# Side-chain swaps in a nanobody against an L7Ae family protein

The starting design is a 122-residue nanobody (VHH), modelled against a strand and the neighbouring helices of a ribosomal L7Ae/L30e/S12e/Gadd45 family protein from Eubacteriales.

Target: MQKNKLLSMLGIAKRAGALSMGHDAAVNSLFSKKAEAIVLACDVSQRAERDMRILAEKHGSGVCVFRADITMEEIFLACGYKAGILAVCNPEFSKKIISLINE

Starting design: QVQLQESGGGLVQAGDSLRLSCTTSGSISRFATMGWFRQAPGEEREFGASISWFGDTYYADSVKGRFTISRDNAKNTVYLQMNSLKAEDTAVYYCAASYAYEPSLEKYVAYWGQGTQVTVSS

The predicted pose of the binder on its target:
């Protein structure tokens, strides 16, 4: 995972309006079919992580859930908003973010 | 950087058991899914077993009931307990780690181990 590039891209995606940040926003993005991918901070609560994984399986056809090796504090520093659950709502940002997670 | 190191491979007889270990250079809590693949000579690498961060396990049909995947977070290690080994289990076994919740690790393996040879003679 290319952590610094990932955090920078998340900041860009946030400023471009392509991130839904937080539990309720991510759930809304799944139900409205806007979410392309779900990204979880590694320090989000186990309950929140399990709930999001289950919801994505039931309601997010084709949406993959990633547990990224980034913290909620690192997300806050990159995006200006602290959250443990992110929905990426743009196909091109999603491809780039997934690539940076798996590189 | 993350490194995966397999161990526990070797030469055994049909019906024997082996336990493979995969140790990471960092915490295994960083991954959503870890698992084992295997590759016999002249064949494609195939999925064997996986375990999620939450302990959900998935198995290929060919190993179900004989193999058990488990993990020890304190030791940063994932295990593959292989029982009732058969000649067709002969392969190089690869540890895989993913940031994706993906039962069969089909698309998003981030790291591979170097592999450990398991040879089952009849």
């Amino acid at each position: 995972m290319q952590k610094n590039k990932l955090l920078s891209m998340l900041g860009i995606a946030k400023r471009a309006g392509a991130l839904s940040m937080g539990h309720d926003a991510a759930v809304n993005s799944l139900f409205s079919k806007k979410a392309e991918a779900i990204v979880l901070a590694c320090d989000v609560s186990q309950r929140a992580e399990r709930d999001m994984r289950i919801l994505a399986e039931k309601h997010g056809s084709g949406v993959c859930v990633f547990r990224a090796d980034i913290t909620m504090e690192e997300i806050f520093l990159a995006c200006g908003y602290k959250a443990g659950i992110l929905a990426v709502c743009n196909p091109e940002f999603s491809k780039k973010i997934i690539s940076l997670i798996n590189e | 950087q993350v490194q995966l190191q397999e161990s526990g491979g070797g030469l055994v007889q049909a019906g024997d058991s082996l336990r493979l270990s995969c140790t990471t250079s960092g915490s295994i809590s960083r991954f959503a899914t870890m698992g084992w693949f295997r590759q016999a000579p002249g064949e494609e690498r195939e999925f064997g077993a996986s375990i999620s961060w939450f302990g959900d396990t998935y198995y290929a049909d060919s190993v179900k009931g004989r193999f058990t995947i488990s993990r020890d977070n304190a030791k940063n290690t994932v295990y593959l307990q292989m029982n009732s080994l058969k000649a067709e289990d002969t392969a190089v076994y690869y540890c895989a780690a993913s940031y994706a919740y993906e039962p069969s690790l089909e698309k998003y393996v981030a790291y591979w181990g170097q592999g450990t040879q398991v040879t089952v003679s009849s």

CDR3 lies along the strand, where its Tyr99 and Tyr101 form backbone hydrogen bonds with target Arg67 and Val65, and its Ala100 and Tyr108 rest against target Phe66. In CDR2, Trp53 meets target Arg67, Phe54 leans on a helix, and Asp56 pairs with target Arg53. In CDR1, Arg30 pairs with target Asp69.

All structures and outcomes here are computed predictions, not measurements. Numbering is sequential along each chain, not an antibody scheme, and residues are the binder's unless marked as the target's. The baseline is the best design so far.

## Glutamine in place of Tyr101

Q: What does a flexible amide do at this CDR3 position?

A: Predicted affinity falls sharply. Tyrosine packs against target Glu49, Arg53, Val65 and Arg67, hydrogen bonding to the glutamate and the valine's backbone. Glutamine keeps only the packing with target Arg53, which suggests that the ring anchors the loop between helix and strand.

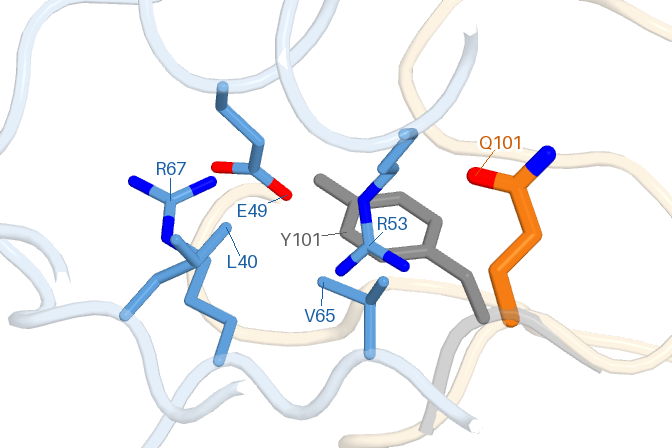
Glutamine in place of Tyr101 near target Glu49, Arg53 and Val65, with the old side chain gray, the new one orange and target residues blue. Each close-up shows one of several predicted models, with close polar atoms joined by dashes; the discussion ignores those that don't recur across predictions.

## Isoleucine in place of Asp56, glycine in place of Ala100

Q: How does a mutant with a hydrophobic CDR2 swap and a smaller CDR3 residue fare?

A: It is predicted to bind worse. Isoleucine cannot form the salt bridge to target Arg53, and glycine only grazes target Phe66, where alanine packed. Either loss could be responsible.

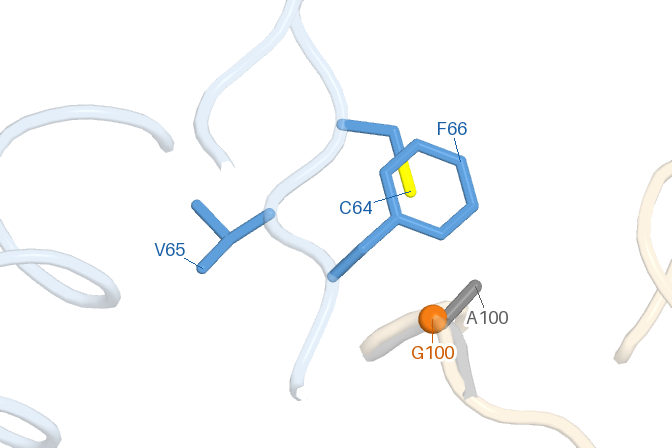
Glycine in place of Ala100 beside target Cys64, Val65 and Phe66.

## Phenylalanine in place of Tyr101, proline in place of Tyr111

Q: What follows from changing these CDR3 tyrosines?

A: Computed binding goes down. Phenylalanine keeps the strand pairing and much of the packing, but has no hydroxyl to bond with target Glu49. Proline gives up a hydrogen bond to the backbone of target Met1, so both swaps may contribute.

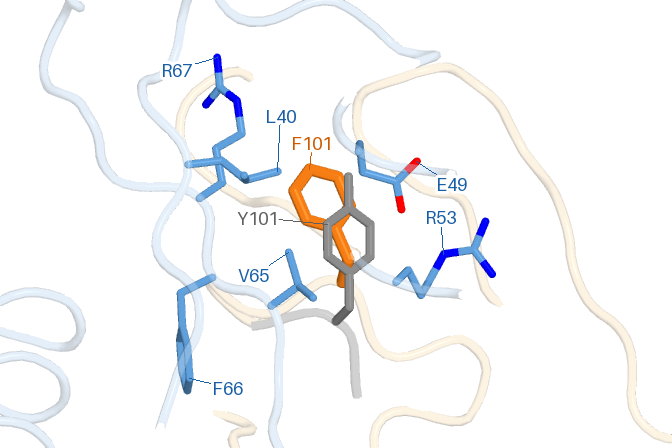
Phenylalanine in place of Tyr101 among target Leu40, Glu49, Val65 and Arg67.

## Glutamate in place of Ser29, histidine in place of Trp53

Q: What do these CDR1 and CDR2 swaps do around target Arg67?

A: They are predicted to stabilize the complex, and both enter the baseline. Histidine packs against the arginine as tryptophan did and adds a hydrogen bond. Glu29 keeps serine's backbone bond to the same arginine, and Arg30 gains one. The extra hydrogen bonding may explain the gain, though neither swap is tested alone.

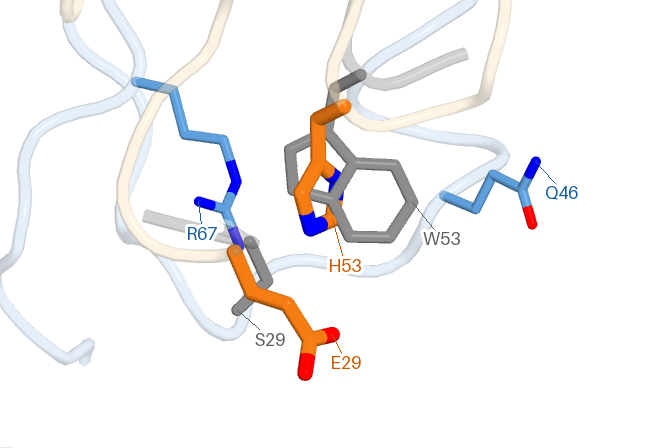
Histidine in place of Trp53 and glutamate in place of Ser29, with target Gln46 and Arg67.

## Proline in place of Glu102

Q: How does CDR3 respond to a more rigid residue?

A: Predicted affinity rises, and proline is carried forward. Glutamate only brushed target Cys64, and proline has no lasting contact. Elsewhere, Phe31 gains a backbone hydrogen bond to target Arg67, Ala32 packs against that arginine, and Phe54 reaches target Ser45. Proline may help indirectly by steadying the loop.

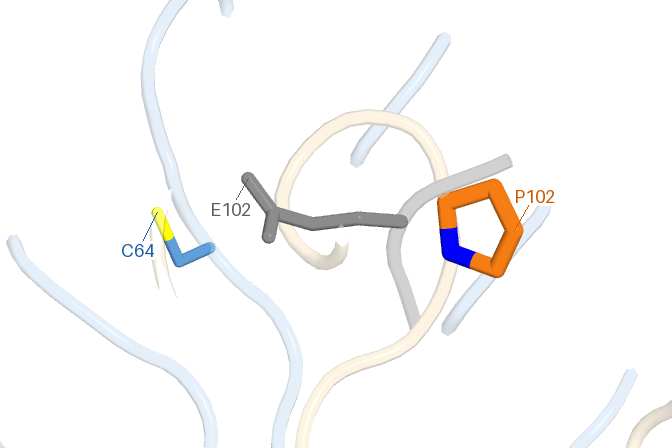
Proline in place of Glu102 near target Cys64.

## Tryptophan in place of Tyr108, methionine in place of Tyr111

Q: What comes of a larger ring and a flexible chain late in CDR3?

A: The mutant is predicted to bind much worse. Tryptophan still covers target Cys64, Phe66 and Ile98 but loses target Asn102, while methionine drops a faint contact with target Met1. Arg30 also loses its salt bridge, hinting that the binder shifts.

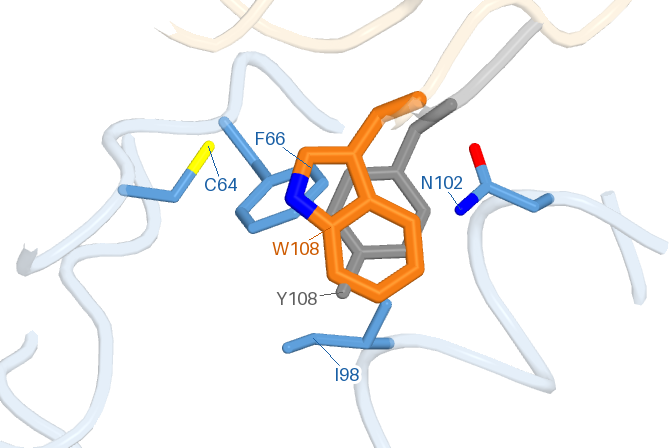
Tryptophan in place of Tyr108 beside target Cys64, Phe66, Ile98 and Asn102.

## Glutamine in place of Tyr99, arginine in place of Tyr101

Q: What if both strand-pairing residues become flexible and polar?

A: Computed binding goes down steeply, and no reliable pose emerges. Tyr99 had packed against target Met1 and Ile101. Both rings are now gone, and arginine might be repelled by target Arg53 and Arg67, though no contacts can confirm this.

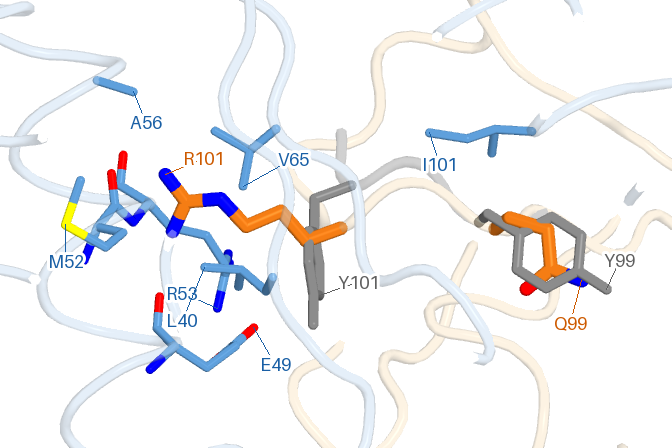
Arginine in place of Tyr101 and glutamine in place of Tyr99, overlaid on the earlier pose with target Glu49, Arg53, Val65 and Ile101.

## Aspartate in place of Tyr101, phenylalanine in place of Ala110

Q: How do a short acid and a new ring affect CDR3?

A: They are predicted to destabilize the complex greatly, leaving the binder's placement uncertain. Aspartate would plausibly lose tyrosine's packing and bring a like charge toward target Glu49. Phenylalanine adds bulk where alanine skimmed target Asn102, with unknown effect.

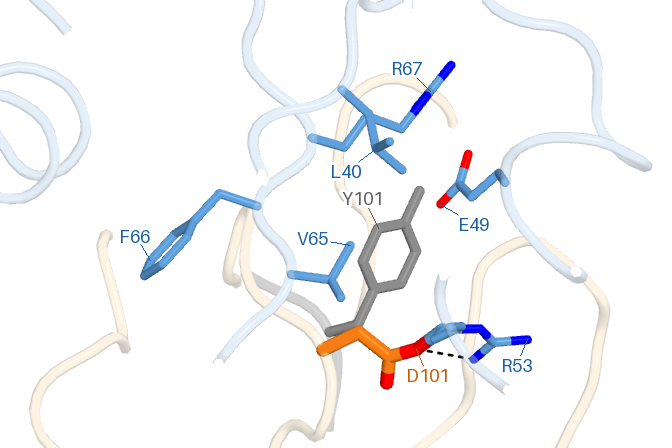
Aspartate in place of Tyr101 with target Glu49, Arg53 and Val65.

## Tryptophan in place of Asp56, glutamate in place of Tyr99

Q: What happens when CDR2 trades an acid for a ring and CDR3 does the reverse?

A: Predicted affinity falls a long way, and the model cannot place the binder with confidence. Asp56 had been pairing with target Arg50 and Arg53, which tryptophan cannot do. Glutamate also seems ill suited to tyrosine's nonpolar partners, target Met1 and Ile101.

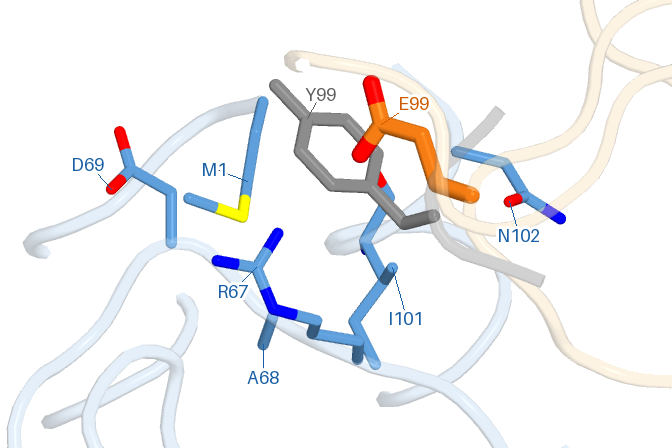
Glutamate in place of Tyr99 with target Met1, Arg67, Asp69 and Ile101.

## Aspartate in place of His53, isoleucine in place of Ser104

Q: What is the effect of an acid facing target Arg67, together with a branched CDR3 residue?

A: This mutant is predicted to bind far worse. Aspartate trades histidine's packing and hydrogen bond for a salt bridge, and isoleucine loses serine's contact with target Cys64. Arg30's salt bridge and Tyr101's bond to target Glu49 also vanish. The new charge pair apparently cannot offset these losses.

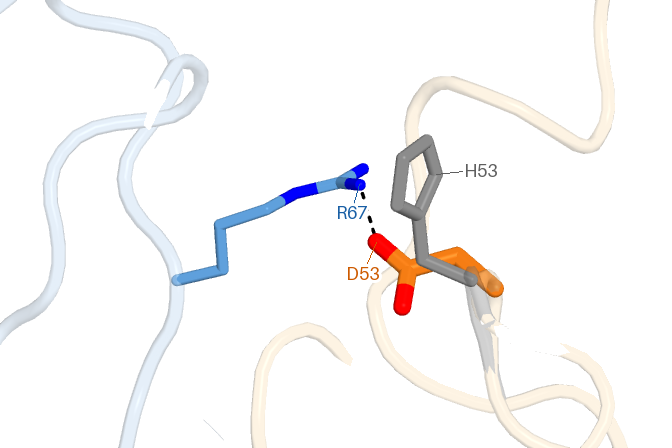
Aspartate in place of His53 beside target Arg67.

## Phenylalanine in place of Tyr99

Q: What does removing just this hydroxyl do?

A: Computed binding goes down. Phenylalanine retains the backbone bond to target Arg67 and the packing with target Ile101, but loses target Met1. The hydroxyl may help seat the ring against the start of the target chain.

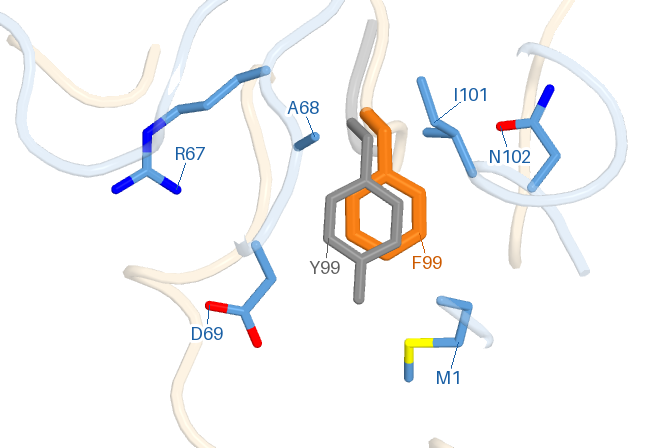
Phenylalanine in place of Tyr99 near target Met1, Arg67 and Ile101.

## Glutamine in place of His53, arginine in place of Ala100

Q: How do an amide in CDR2 and a long, charged residue in CDR3 fare?

A: The pair is predicted to destabilize the complex severely, with no trustworthy pose. Alanine sat against target Phe66 between the strand-pairing tyrosines, where arginine probably lacks room. Taking histidine's ring from target Arg67 may add to the cost.

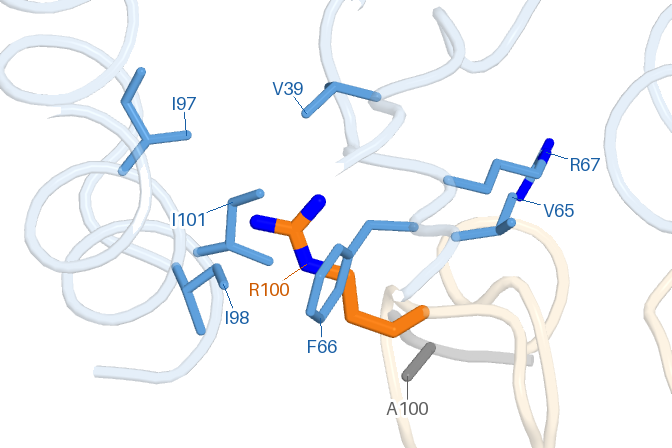
Arginine in place of Ala100, overlaid on the earlier pose with target Phe66, Ile98 and Ile101.

## Aspartate in place of Ala32, valine in place of Tyr99

Q: What results from an acid in CDR1 and a compact hydrophobic residue in CDR3?

A: Predicted affinity falls heavily, and the binding arrangement is unresolved. Valine is probably too short to reproduce tyrosine's packing with target Met1 and Ile101. Aspartate could disturb the spot where alanine met target Arg67, despite their opposite charges.

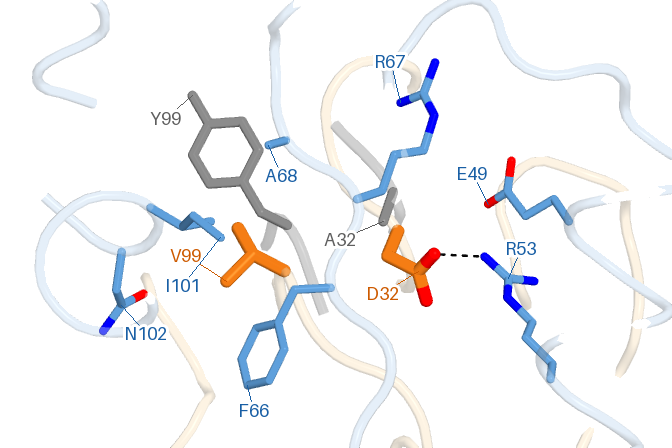
Valine in place of Tyr99 and aspartate in place of Ala32, with target Glu49, Arg67 and Ile101.

## Tyrosine in place of Phe31, leucine in place of Tyr99

Q: What if CDR1 gains a hydroxyl while position 99 becomes aliphatic?

A: Computed binding goes down markedly. Tyr31 loses phenylalanine's backbone bond to target Arg67, and Ala32 and Tyr101 stop packing there. Leucine keeps the strand pairing but misses target Met1. These losses seem to outweigh new contacts between His53 and target Glu49.

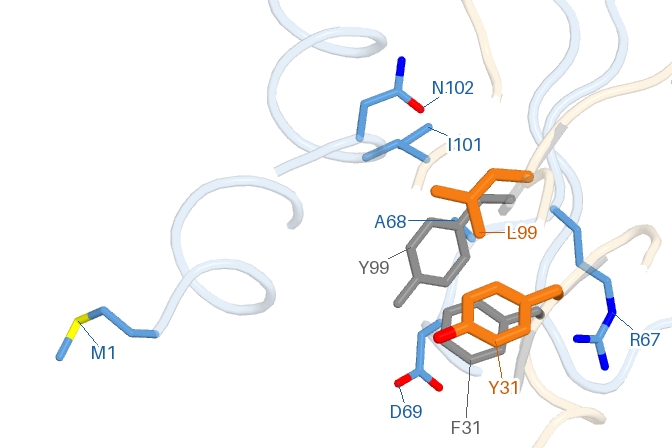
Leucine in place of Tyr99 and tyrosine in place of Phe31, near target Met1, Arg67 and Ile101.

## Leucine in place of Tyr99, phenylalanine in place of Tyr101

Q: How do purely hydrophobic side chains behave along the strand?

A: The mutant is predicted to bind much worse. Both backbone bonds survive, but packing with target Met1 and the hydrogen bond to target Glu49 disappear, along with some CDR1 contacts. Strand pairing alone appears insufficient.

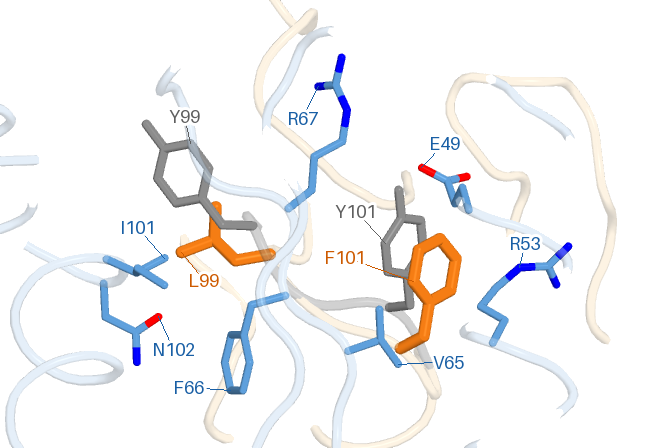
Phenylalanine in place of Tyr101 and leucine in place of Tyr99, with target Glu49, Val65, Arg67 and Ile101.

## Leucine in place of Phe54, isoleucine in place of Leu105

Q: What does reshaping these hydrophobic residues in CDR2 and CDR3 do?

A: Predicted affinity rises, and both swaps join the baseline. Leu54 keeps target Gln46 and Glu49, leaves target Ser45, and gains packing and a backbone hydrogen bond with target Arg50. His53 now bonds to target Glu49, while Ile105 only grazes target Cys64. A closer CDR2 fit against the helix is plausible, but the swaps' effects cannot be separated.

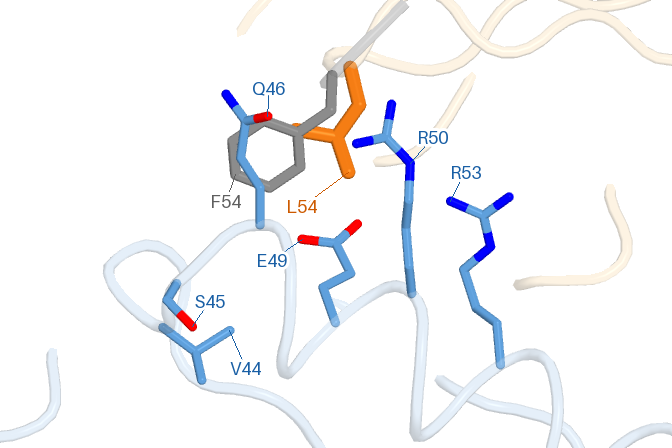
Leucine in place of Phe54 beside target Gln46, Glu49 and Arg50.

## Valine in place of Asp56, isoleucine in place of Tyr108

Q: How do branched side chains fare at these CDR2 and CDR3 sites?

A: They are predicted to destabilize the complex strongly. Valine forfeits the salt bridges to target Arg50 and Arg53. Isoleucine reaches only target Phe66, whereas tyrosine also covered target Cys64 and Ile98. Both charge and coverage probably matter.

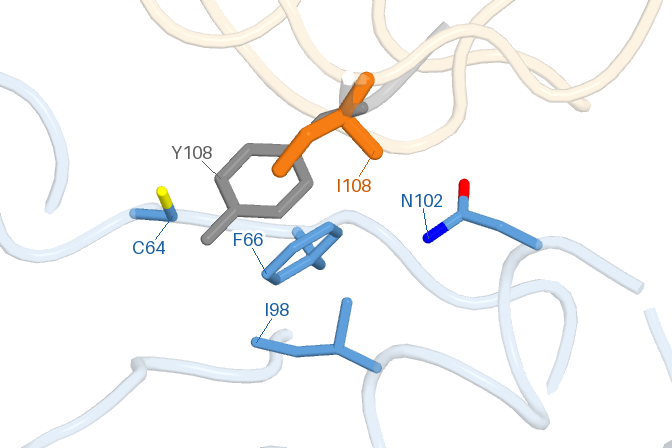
Isoleucine in place of Tyr108 with target Cys64, Phe66 and Ile98.

## Isoleucine in place of Phe31, glycine in place of Asp56

Q: What follows from smaller residues in CDR1 and CDR2?

A: Computed binding goes down sharply. Isoleucine loses the backbone bond to target Arg67, glycine loses aspartate's salt bridges, and Leu54 no longer hydrogen bonds to target Arg50. Each loop seems to loosen its hold on the target's arginines.

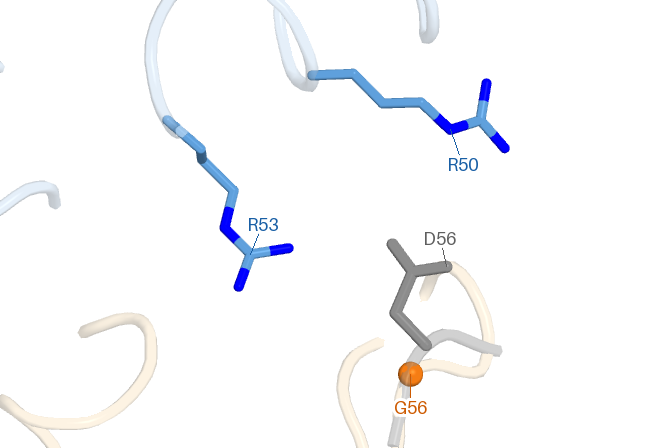
Glycine in place of Asp56 near target Arg50 and Arg53.

## The final design and what the target wants

The best design, predicted to bind far better than the start, carries glutamate in place of Ser29, histidine in place of Trp53, leucine in place of Phe54, proline in place of Glu102 and isoleucine in place of Leu105.

Final design: QVQLQESGGGLVQAGDSLRLSCTTSGSIERFATMGWFRQAPGEEREFGASISHLGDTYYADSVKGRFTISRDNAKNTVYLQMNSLKAEDTAVYYCAASYAYPPSIEKYVAYWGQGTQVTVSS

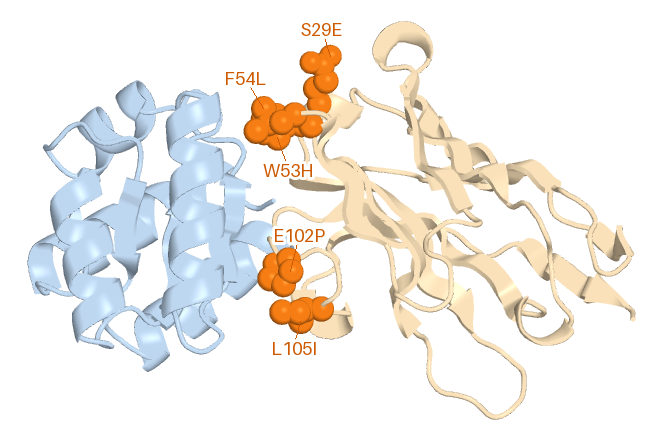
The whole final complex, with the target pale blue, the binder pale orange and side chains that differ from the start as orange spheres.

The predictions favor a CDR3 that pairs with the target strand and carries tyrosine at both 99 and 101. Tyr99 packs against target Met1 and Ile101, while Tyr101 spans strand and helix and bonds to target Glu49. Single swaps support both tyrosines, as well as proline at 102.

With less certainty, since the swaps came in pairs, the predictions favor a small alanine at 100 and a broad tyrosine at 108 over target Phe66. In CDR2 they favor histidine at 53 between target Glu49 and Arg67, leucine at 54 against the helix, and aspartate at 56 facing target Arg50 and Arg53. CDR1 supplies backbone bonds to target Arg67 and a positive Arg30 for target Asp69.

They argue against replacing either strand-pairing tyrosine, crowding position 100, removing the acid at 56, or assuming that a new salt bridge will repay lost packing.